# Editing a minibinder against a β-helix protein

The target was a right-handed parallel beta-helix repeat-containing protein from Actinacidiphila oryziradicis, and the binder was a 63-residue minibinder.

Target sequence: MRIGSPASTSKFPTAYTNVTLRNNIMRGALRAGLYIDRTRVNVTLTNNTIDGPATQGIWITSGVTGTGTFRGNKVRNLRSGQVATQNDSPTTFGVTR

Starting binder: SLDLDALMERIMREAARVAQEKFGPAIGEFDVDITVDADEGVARVRIESPEGEVEDFTIRLPN

Structure prediction before any mutation:
């Protein structure tokens, strides 16, 4: 799943987008289970399951501003060498529990 | 398994449409609050204009 603008439908207005995902099951992603790649976003993930992603469970790309609250989620069946969460915007996007 | 990429694109397109209809066709920026809870079967969307106008709508989750 991707939280952010796809290249073809690019930017919504510059205001923040607030996204809450609860109790969702995301299986068999071809890359990361969840992308966060919108420039201004606040994300709350509660009790979700990410199962069998090809790469990271959750990937926050570079250039993201906002906050993530990640609580009670399960990342299952990661490929060898992959991580549950990768934050490439560590100074502008804070992850808390 | 839910295709949340398609769902998020549909939500953002509908939010832009509702914002133009309810806040005016020249609306630039607006805030979007989205909740997707699989146990509820709907995505809940709230949009707010810079002037504080609020509209709420729901989108049925695909299943």
């Amino acid at each position: 799943m991707r939280i952010g603008s796809p290249a073809s439908t690019s930017k919504f207005p510059t205001a923040y987008t607030n996204v809450t995902l609860r109790n969702n099951i995301m299986r068999g992603a071809l890359r990361a289970g969840l992308y966060i790649d919108r420039t201004r976003v606040n994300v709350t993930l509660t009790n979700n399951t990410i199962d069998g992603p090809a790469t990271q469970g959750i990937w926050i790309t570079s250039g993201v501003t906002g906050t993530g609250t990640f609580r009670g989620n399960k990342v299952r069946n990661l490929r060898s060498g992959q991580v549950a969460t990768q934050n490439d915007s560590p100074t502008t996007f804070g992850v808390t529990r | 398994s839910l295709d949340l990429d398609a769902l998020m694109e549909r939500i953002m397109r509908e939010a832009a449409r509702v914002a133009q209809e309810k806040f005016g066709p020249a609306i630039g920026e607006f805030d979007v609050d989205i909740t997707v809870d699989a146990d509820e079967g709907v995505a809940r969307v709230r949009i707010e204009s810079p002037e504080g106008e609020v509209e709420d709508f729901t989108i049925r989750l695909p299943n």

All structures and outcomes here were computed rather than measured, so read every effect on binding as a prediction.

The binder's first strand lay alongside a target strand, with binder V32, I34, V36 and the following loop residue A38 forming backbone hydrogen bonds to target N18, T20 and R22. At one end, binder D37 made a salt bridge with target R22; at the other, binder E29 and F30 met the target loop at P13. The binder's first helix covered target M1, V19 and M26.

Each mutant was built from and compared with the best design so far, called the baseline.

## 1. D31K and T35V

The predicted effect of D31K and T35V on binding was positive. On the binder's strand, K31 only grazed target Y16, much as the aspartate had, while V35 kept threonine's contact with target T20. Valine replaces a hydroxyl with a methyl and may have suited that contact better, but neither edit was tested alone. Both entered the baseline.

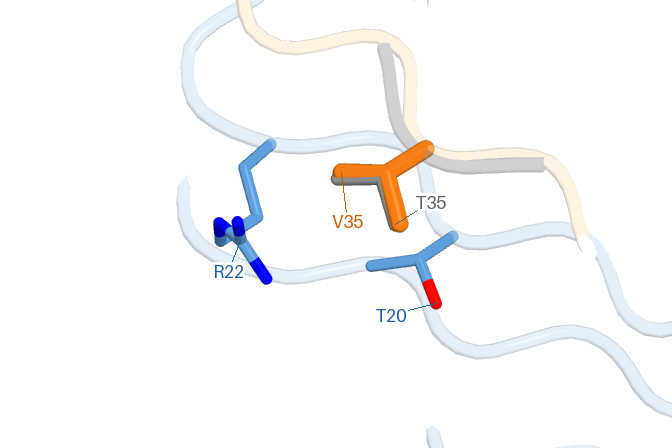
T35V beside target T20 and R22, with the old side chain gray, the new one orange and target residues blue. Dashes in these pictures mark polar contacts in a single prediction; the text goes by what most predictions agree on, which may be fewer bonds.

## 2. G28V and D39L

The pair G28V and D39L came out neutral for modeled binding. Binder position 28 lost its faint contact with target P13. Binder L39 still rested against target N23 but could not make aspartate's hydrogen bond, and the salt bridge from binder E29 to target R40 disappeared. Neither polar link seemed essential, and the baseline stayed.

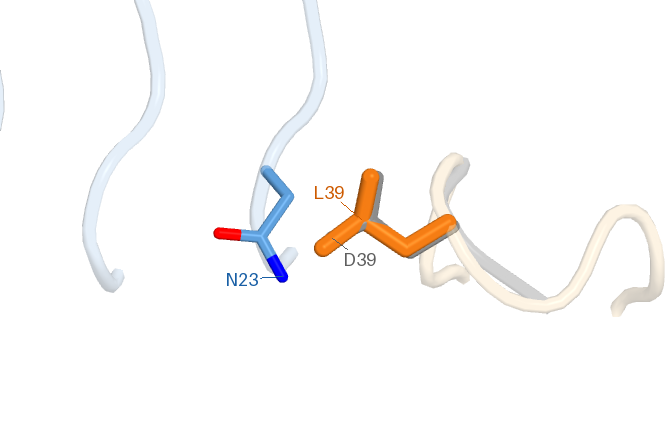
D39L next to target N23.

## 3. G28R

Consider G28R: relative to the baseline, predicted affinity was neither raised nor lowered. The arginine in this binder loop only skimmed target P13 and T14, adding little over glycine. Binder F30 gained contact with target P13, while binder E29 lost its salt bridge to target R40. The edit was not kept.

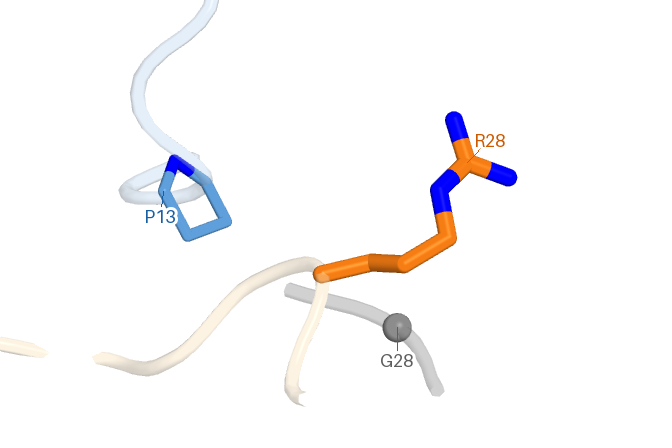
G28R near target P13.

## 4. A38G

Introduced into the binder, A38G left computed affinity about the same. Removing the methyl ended this loop residue's packing against target N24, but its backbone hydrogen bonds to target R22 and N24 survived, and binder F30 gained contact with target T14. The methyl appeared dispensable, though the baseline kept alanine.

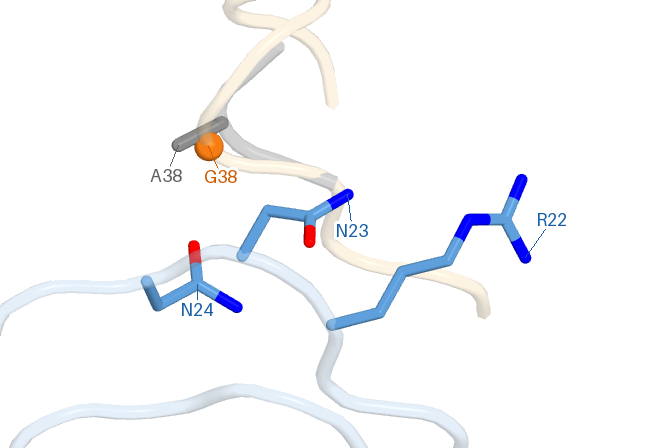
A38G with target R22, N23 and N24.

## 5. E29D

One would expect the E29D mutant to bind about as tightly as the baseline. Binder E29 had lain against target P13, T14 and A15 and paired with target R40. The shorter aspartate traded these contacts for a hydrogen bond to target T14, apparently an even exchange. The baseline was unchanged.

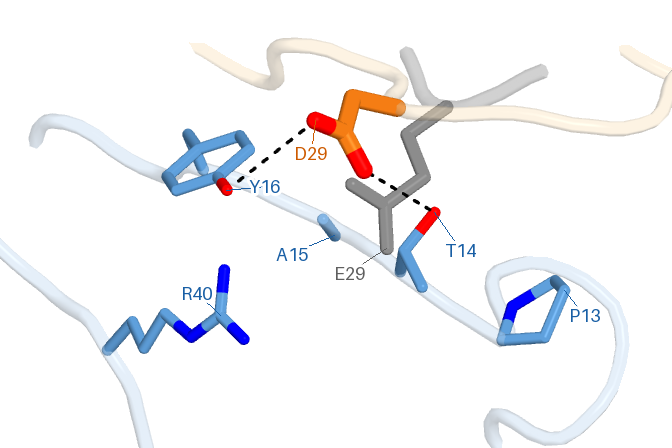
E29D among target P13, T14, A15 and R40.

## 6. A16P and E29P

With A16P and E29P, predicted affinity held. In the binder's helix, P16 touched target F12 as alanine had, although proline often strains helices. In the binder's loop, P29 retained target T14 and A15 but let go of P13 and R40, again suggesting that the charge was optional. Neither edit was retained.

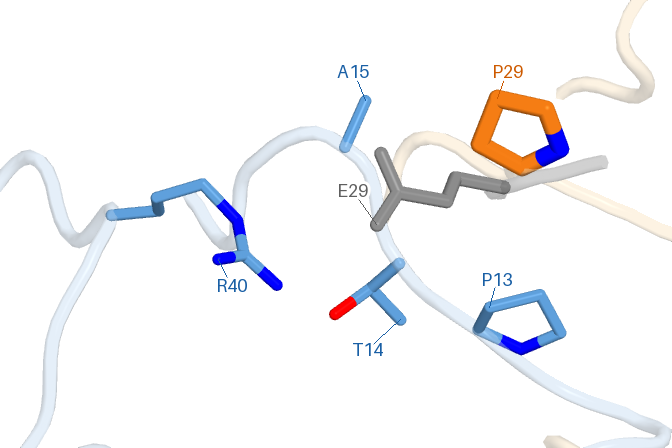
E29P with target P13, T14, A15 and R40.

## 7. D33P

The predicted effect of D33P on binding was strongly negative. Binder D33 had leaned on target N18 and hydrogen-bonded to it, whereas proline scarcely reached it. Binder E29 also lost contact with target T14. Proline lacks an amide hydrogen and restricts the backbone, so it probably fitted poorly within the pairing strand. It was discarded.

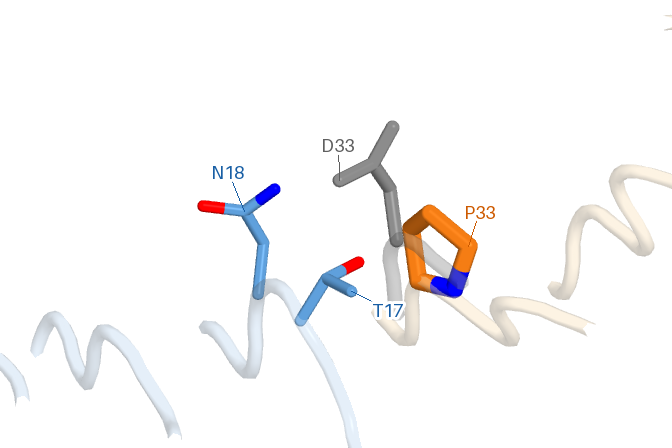
D33P opposite target T17 and N18.

## 8. L4I and A38L

The combination of L4I and A38L proved highly unfavorable for modeled binding and was dropped. In the binder's helix, I4 lost leucine's contacts with target M1 and M26. Binder L38 still met target N24, but both it and binder V36 lost their backbone bonds to target R22. Extra bulk may have lifted the strand's end, though the helix edit could also have been responsible.

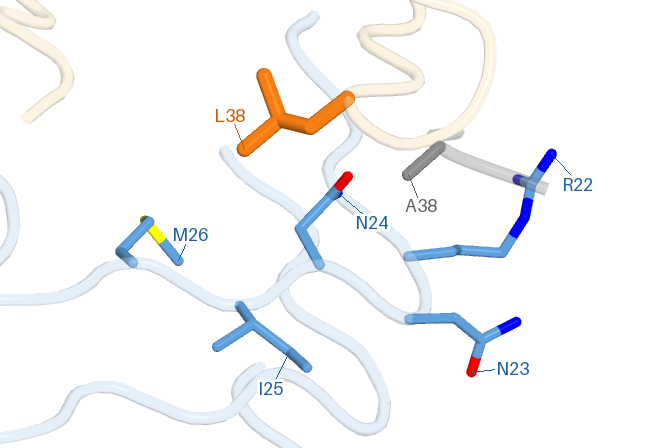
A38L beside target R22 through M26.

## 9. D37Y and D39E

Take D37Y with D39E: predicted affinity fell far below the baseline's. Binder Y37 lost the salt bridge to target R22, and neither new residue kept the hydrogen bond to target N23. Backbone pairing of binder V36 and A38 with target R22 also broke, suggesting that one or both aspartates had helped hold this end down. Both edits were rejected.

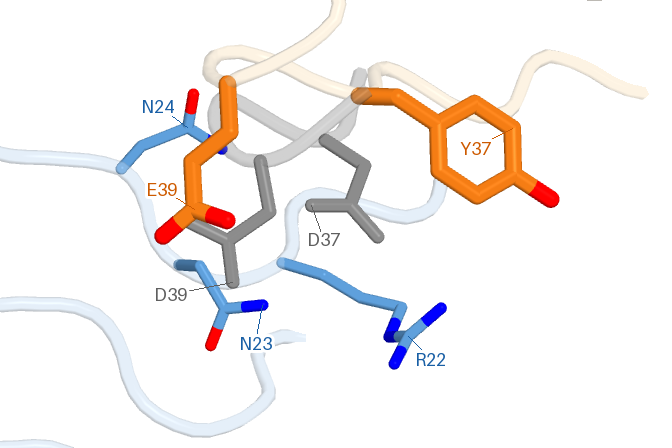
D37Y and D39E near target R22, N23 and N24.

## 10. V32T, I34H and E40D

Introduced together, V32T, I34H and E40D compromised computed affinity, so the baseline stood. Binder T32 gave up valine's contact with target F12 and found hydrogen bonds to target A15 and T17. Binder H34 kept its backbone pairing and touched target Y16 as well as V19, while binder position 40 stayed peripheral. Polar groups may have suited these hydrophobic surroundings poorly.

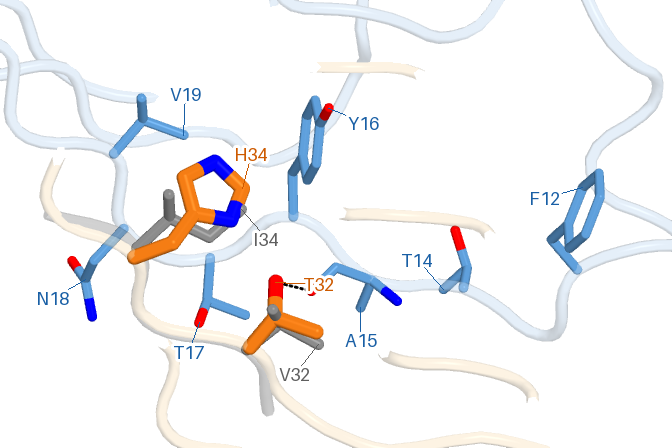
V32T and I34H with target F12 and T14 through V19.

## 11. L4M, E29I and D33G

The mutant carrying L4M, E29I and D33G was expected to bind more tightly, and it became the baseline. Binder M4 kept leucine's contacts with target M1 and M26. Binder I29 offered target T14 and A15 a nonpolar surface, without glutamate's links to P13 and R40, and binder G33 gave up the hydrogen bond to target N18.

Binder M8, M12 and K31 gained contacts with target Y16, T14 and T17, respectively, while binder V32 lost backbone bonds to target Y16 and N18. This resettling may explain the gain, but no single edit could be credited.

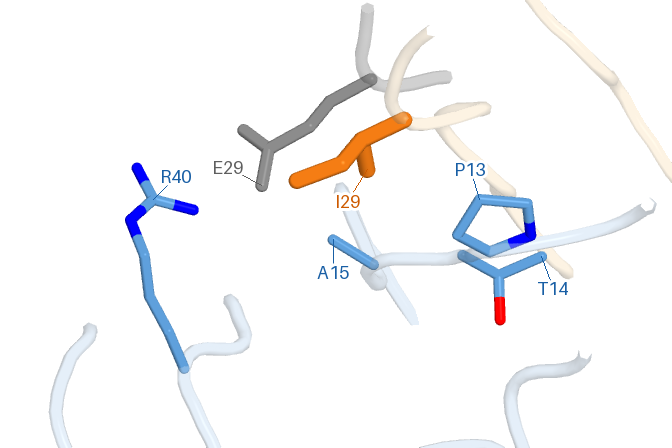
E29I among target P13, T14, A15 and R40.

## 12. G33H

As a result of G33H, predicted affinity decreased. Histidine restored a hydrogen bond to target N18, but binder K31 lost its packing against target T17 and binder V32 lost a hydrogen bond to it. The new bond apparently did not repay the disturbance to its neighbors, and glycine stayed.

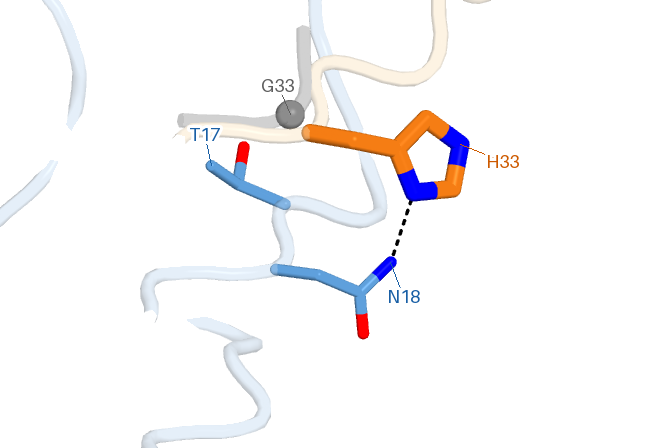
G33H opposite target T17 and N18.

## 13. D37Y

The modeled effect of D37Y alone was strongly negative, and it was discarded. The mutant could not be placed reliably on the target, so its contacts were unknown. Binder D37 had engaged target R22 and N23, and a bulky, uncharged ring was probably a poor substitute for a carboxylate beside arginine.

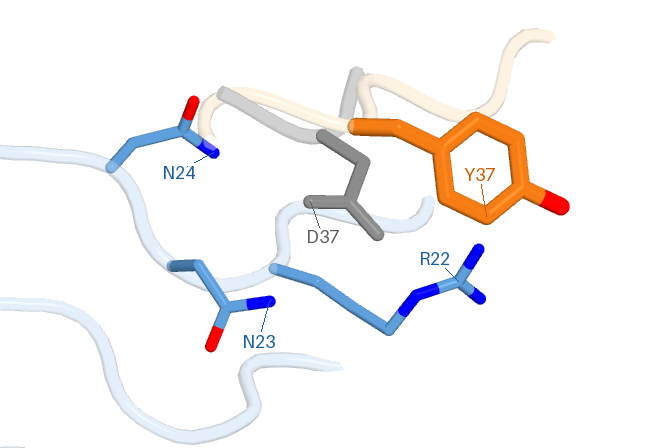
D37Y laid onto the earlier design's pose, with target R22, N23 and N24.

## 14. I34Y

I34Y was highly unfavorable for predicted binding and yielded no trustworthy bound arrangement. Binder I34 had sat against target Y16 while its backbone paired with target N18 and T20. Tyrosine may have been too large for this central strand position, and isoleucine remained.

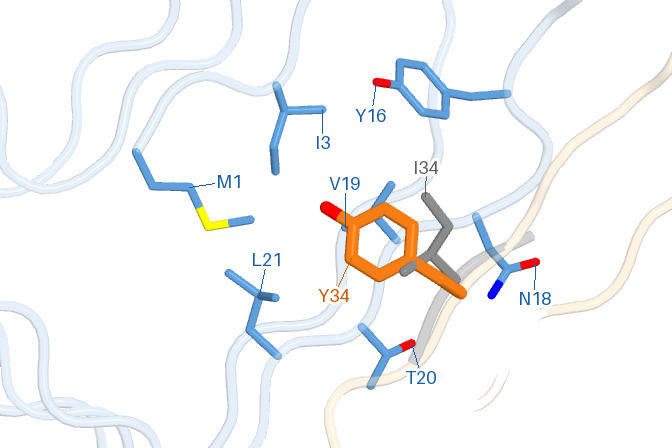
I34Y overlaid on the earlier design's pose, near target Y16, N18, V19 and T20.

## 15. M4I, G28P and I34N

Consider M4I, G28P and I34N: predicted affinity was sharply lowered, and the binder's placement became uncertain. Previously, binder M4 had covered target M1 and M26, binder G28 had brushed target P13, and binder I34 had met target Y16. A polar asparagine at 34 was a plausible cause, though isoleucine at 4 had also featured in mutant 8. None was kept.

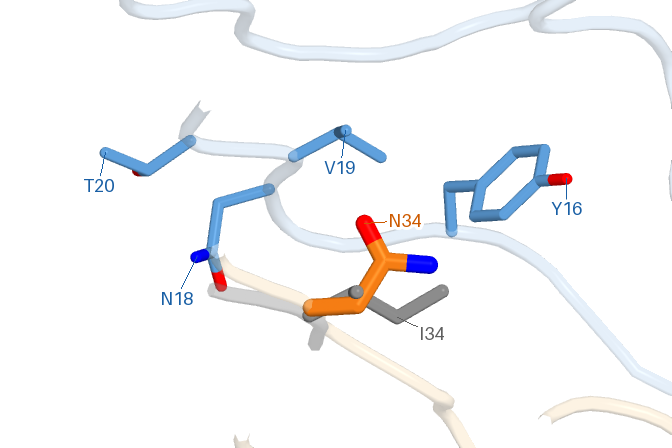
I34N superimposed on the earlier design's pose, with target Y16, N18, V19 and T20.

## 16. A38G

Introduced into the current baseline, A38G improved computed affinity and was carried forward. As before, glycine kept the backbone bonds to target R22 and N24 while shedding alanine's packing. This time binder S1 paired with the backbone of target R27, binder L2 reached target L30, and binder Q20 met target F12, although binder M4 and M12 left target M1 and T14. The same edit had been neutral in mutant 4, so its value seemed to depend on the edits adopted since.

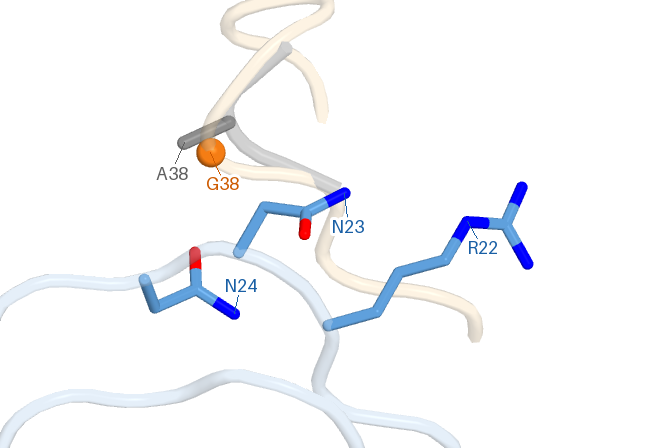
A38G beside target R22, N23 and N24.

## 17. M12E, G28R and D39V

One would expect the mutant with M12E, G28R and D39V to bind more weakly than the baseline. Binder helix position 12 switched from target P6 to F12, binder R28 only brushed target S10 through F12, and binder V39 touched target N23 without a hydrogen bond. Since G28R and a nonpolar residue at 39 had been tolerated earlier, the charge at 12 was a likely but unproven cause. The edits were dropped.

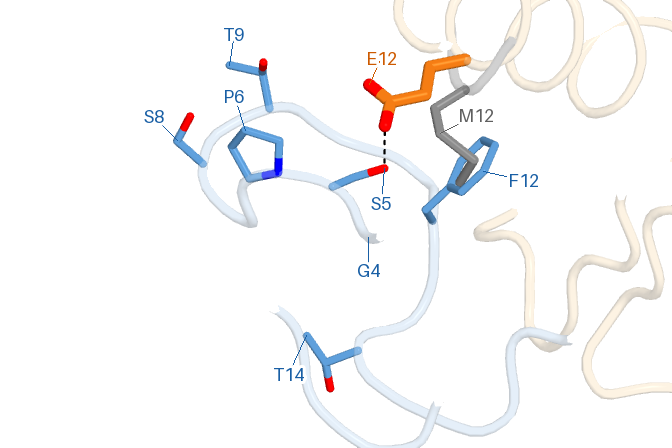
M12E near target P6, F12 and T14.

## 18. I34R

As a result of I34R, predicted affinity decreased steeply, and no dependable complex emerged. Binder I34 had nestled against target Y16 and V19, a hydrophobic patch that probably could not accommodate a long, charged side chain. The baseline stayed.

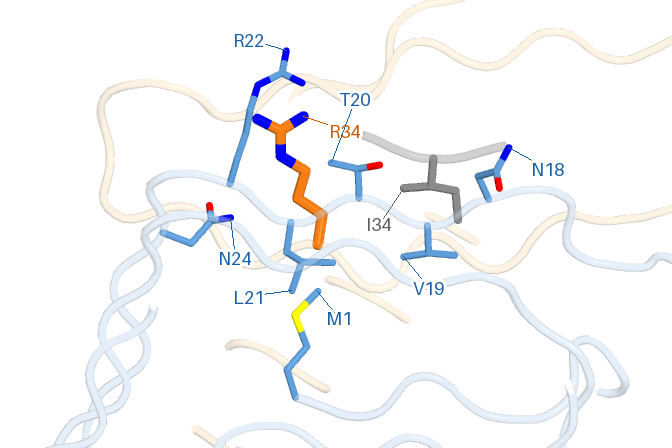
I34R laid onto the earlier design's pose, with target M1 and N18 through R22.

## 19. M12E, I29H and V36I

The predicted effect of M12E, I29H and V36I on binding was negative. Binder E12 exchanged contact with target P6 for a hydrogen bond to target Y16. Binder H29 lost isoleucine's hold on target P13, T14 and A15, and neighboring F30 lost its backbone bond to target P13. Binder I36 preserved valine's contacts, including target L21, so the other edits seemed likelier causes. None was adopted.

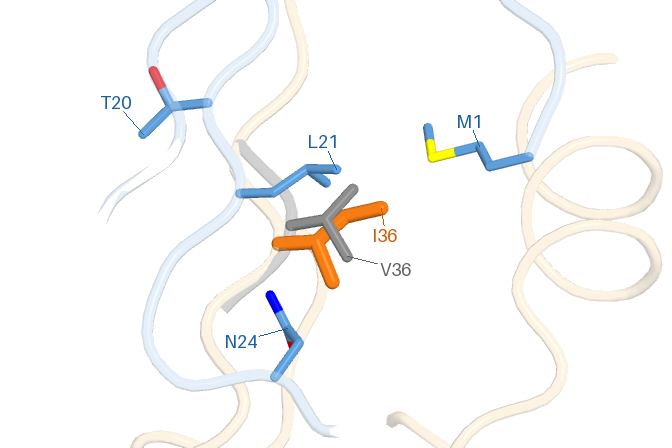
V36I among target M1, T20, L21 and N24.

## The final design

The best design was mutant 16, which carried L4M, E29I, D31K, D33G, T35V and A38G. It was predicted to bind far better than the starting binder, with a confidently modeled interface.

Final binder: SLDMDALMERIMREAARVAQEKFGPAIGIFKVGIVVDGDEGVARVRIESPEGEVEDFTIRLPN

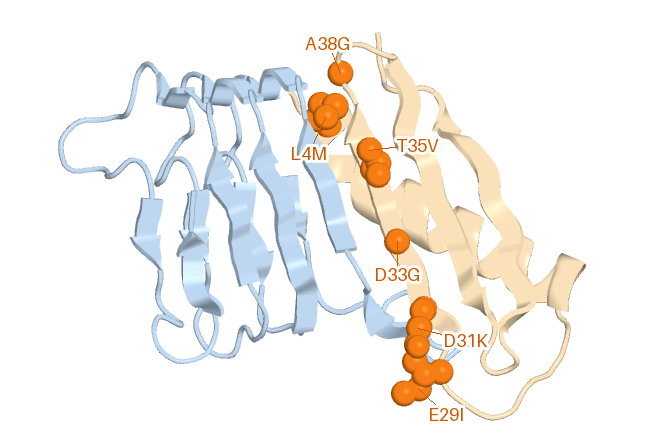
The whole final complex, with the target pale blue, the binder pale orange and side chains that differ from the start as orange spheres.

## What this target wants from a binder

The predictions favored a binder whose backbone, from F30 to G38, paired with the target from P13 to R22. Along it they favored isoleucine at binder position 34, against target Y16 and V19, and aspartate at 37, opposite target R22. Binder V32, V35 and V36 supplied compact nonpolar contacts with target T14, T20 and L21. Glycine suited binder position 38 in the later baseline and was preferred to histidine at 33.

Around the strand, the favored design placed hydrophobic binder side chains on the target: I29 on P13 through A15, M8 on M1 and Y16, and M12 on P6. Their individual contributions were not isolated, and binder loop positions 28, 29 and 39 tolerated some variety.

The predictions argued against proline at binder position 33, tyrosine at 37, and tyrosine or arginine at 34. With less certainty, because the edits came in groups, they also disfavored other polar residues at 34, isoleucine at 4, glutamate at 12 and leucine at 38.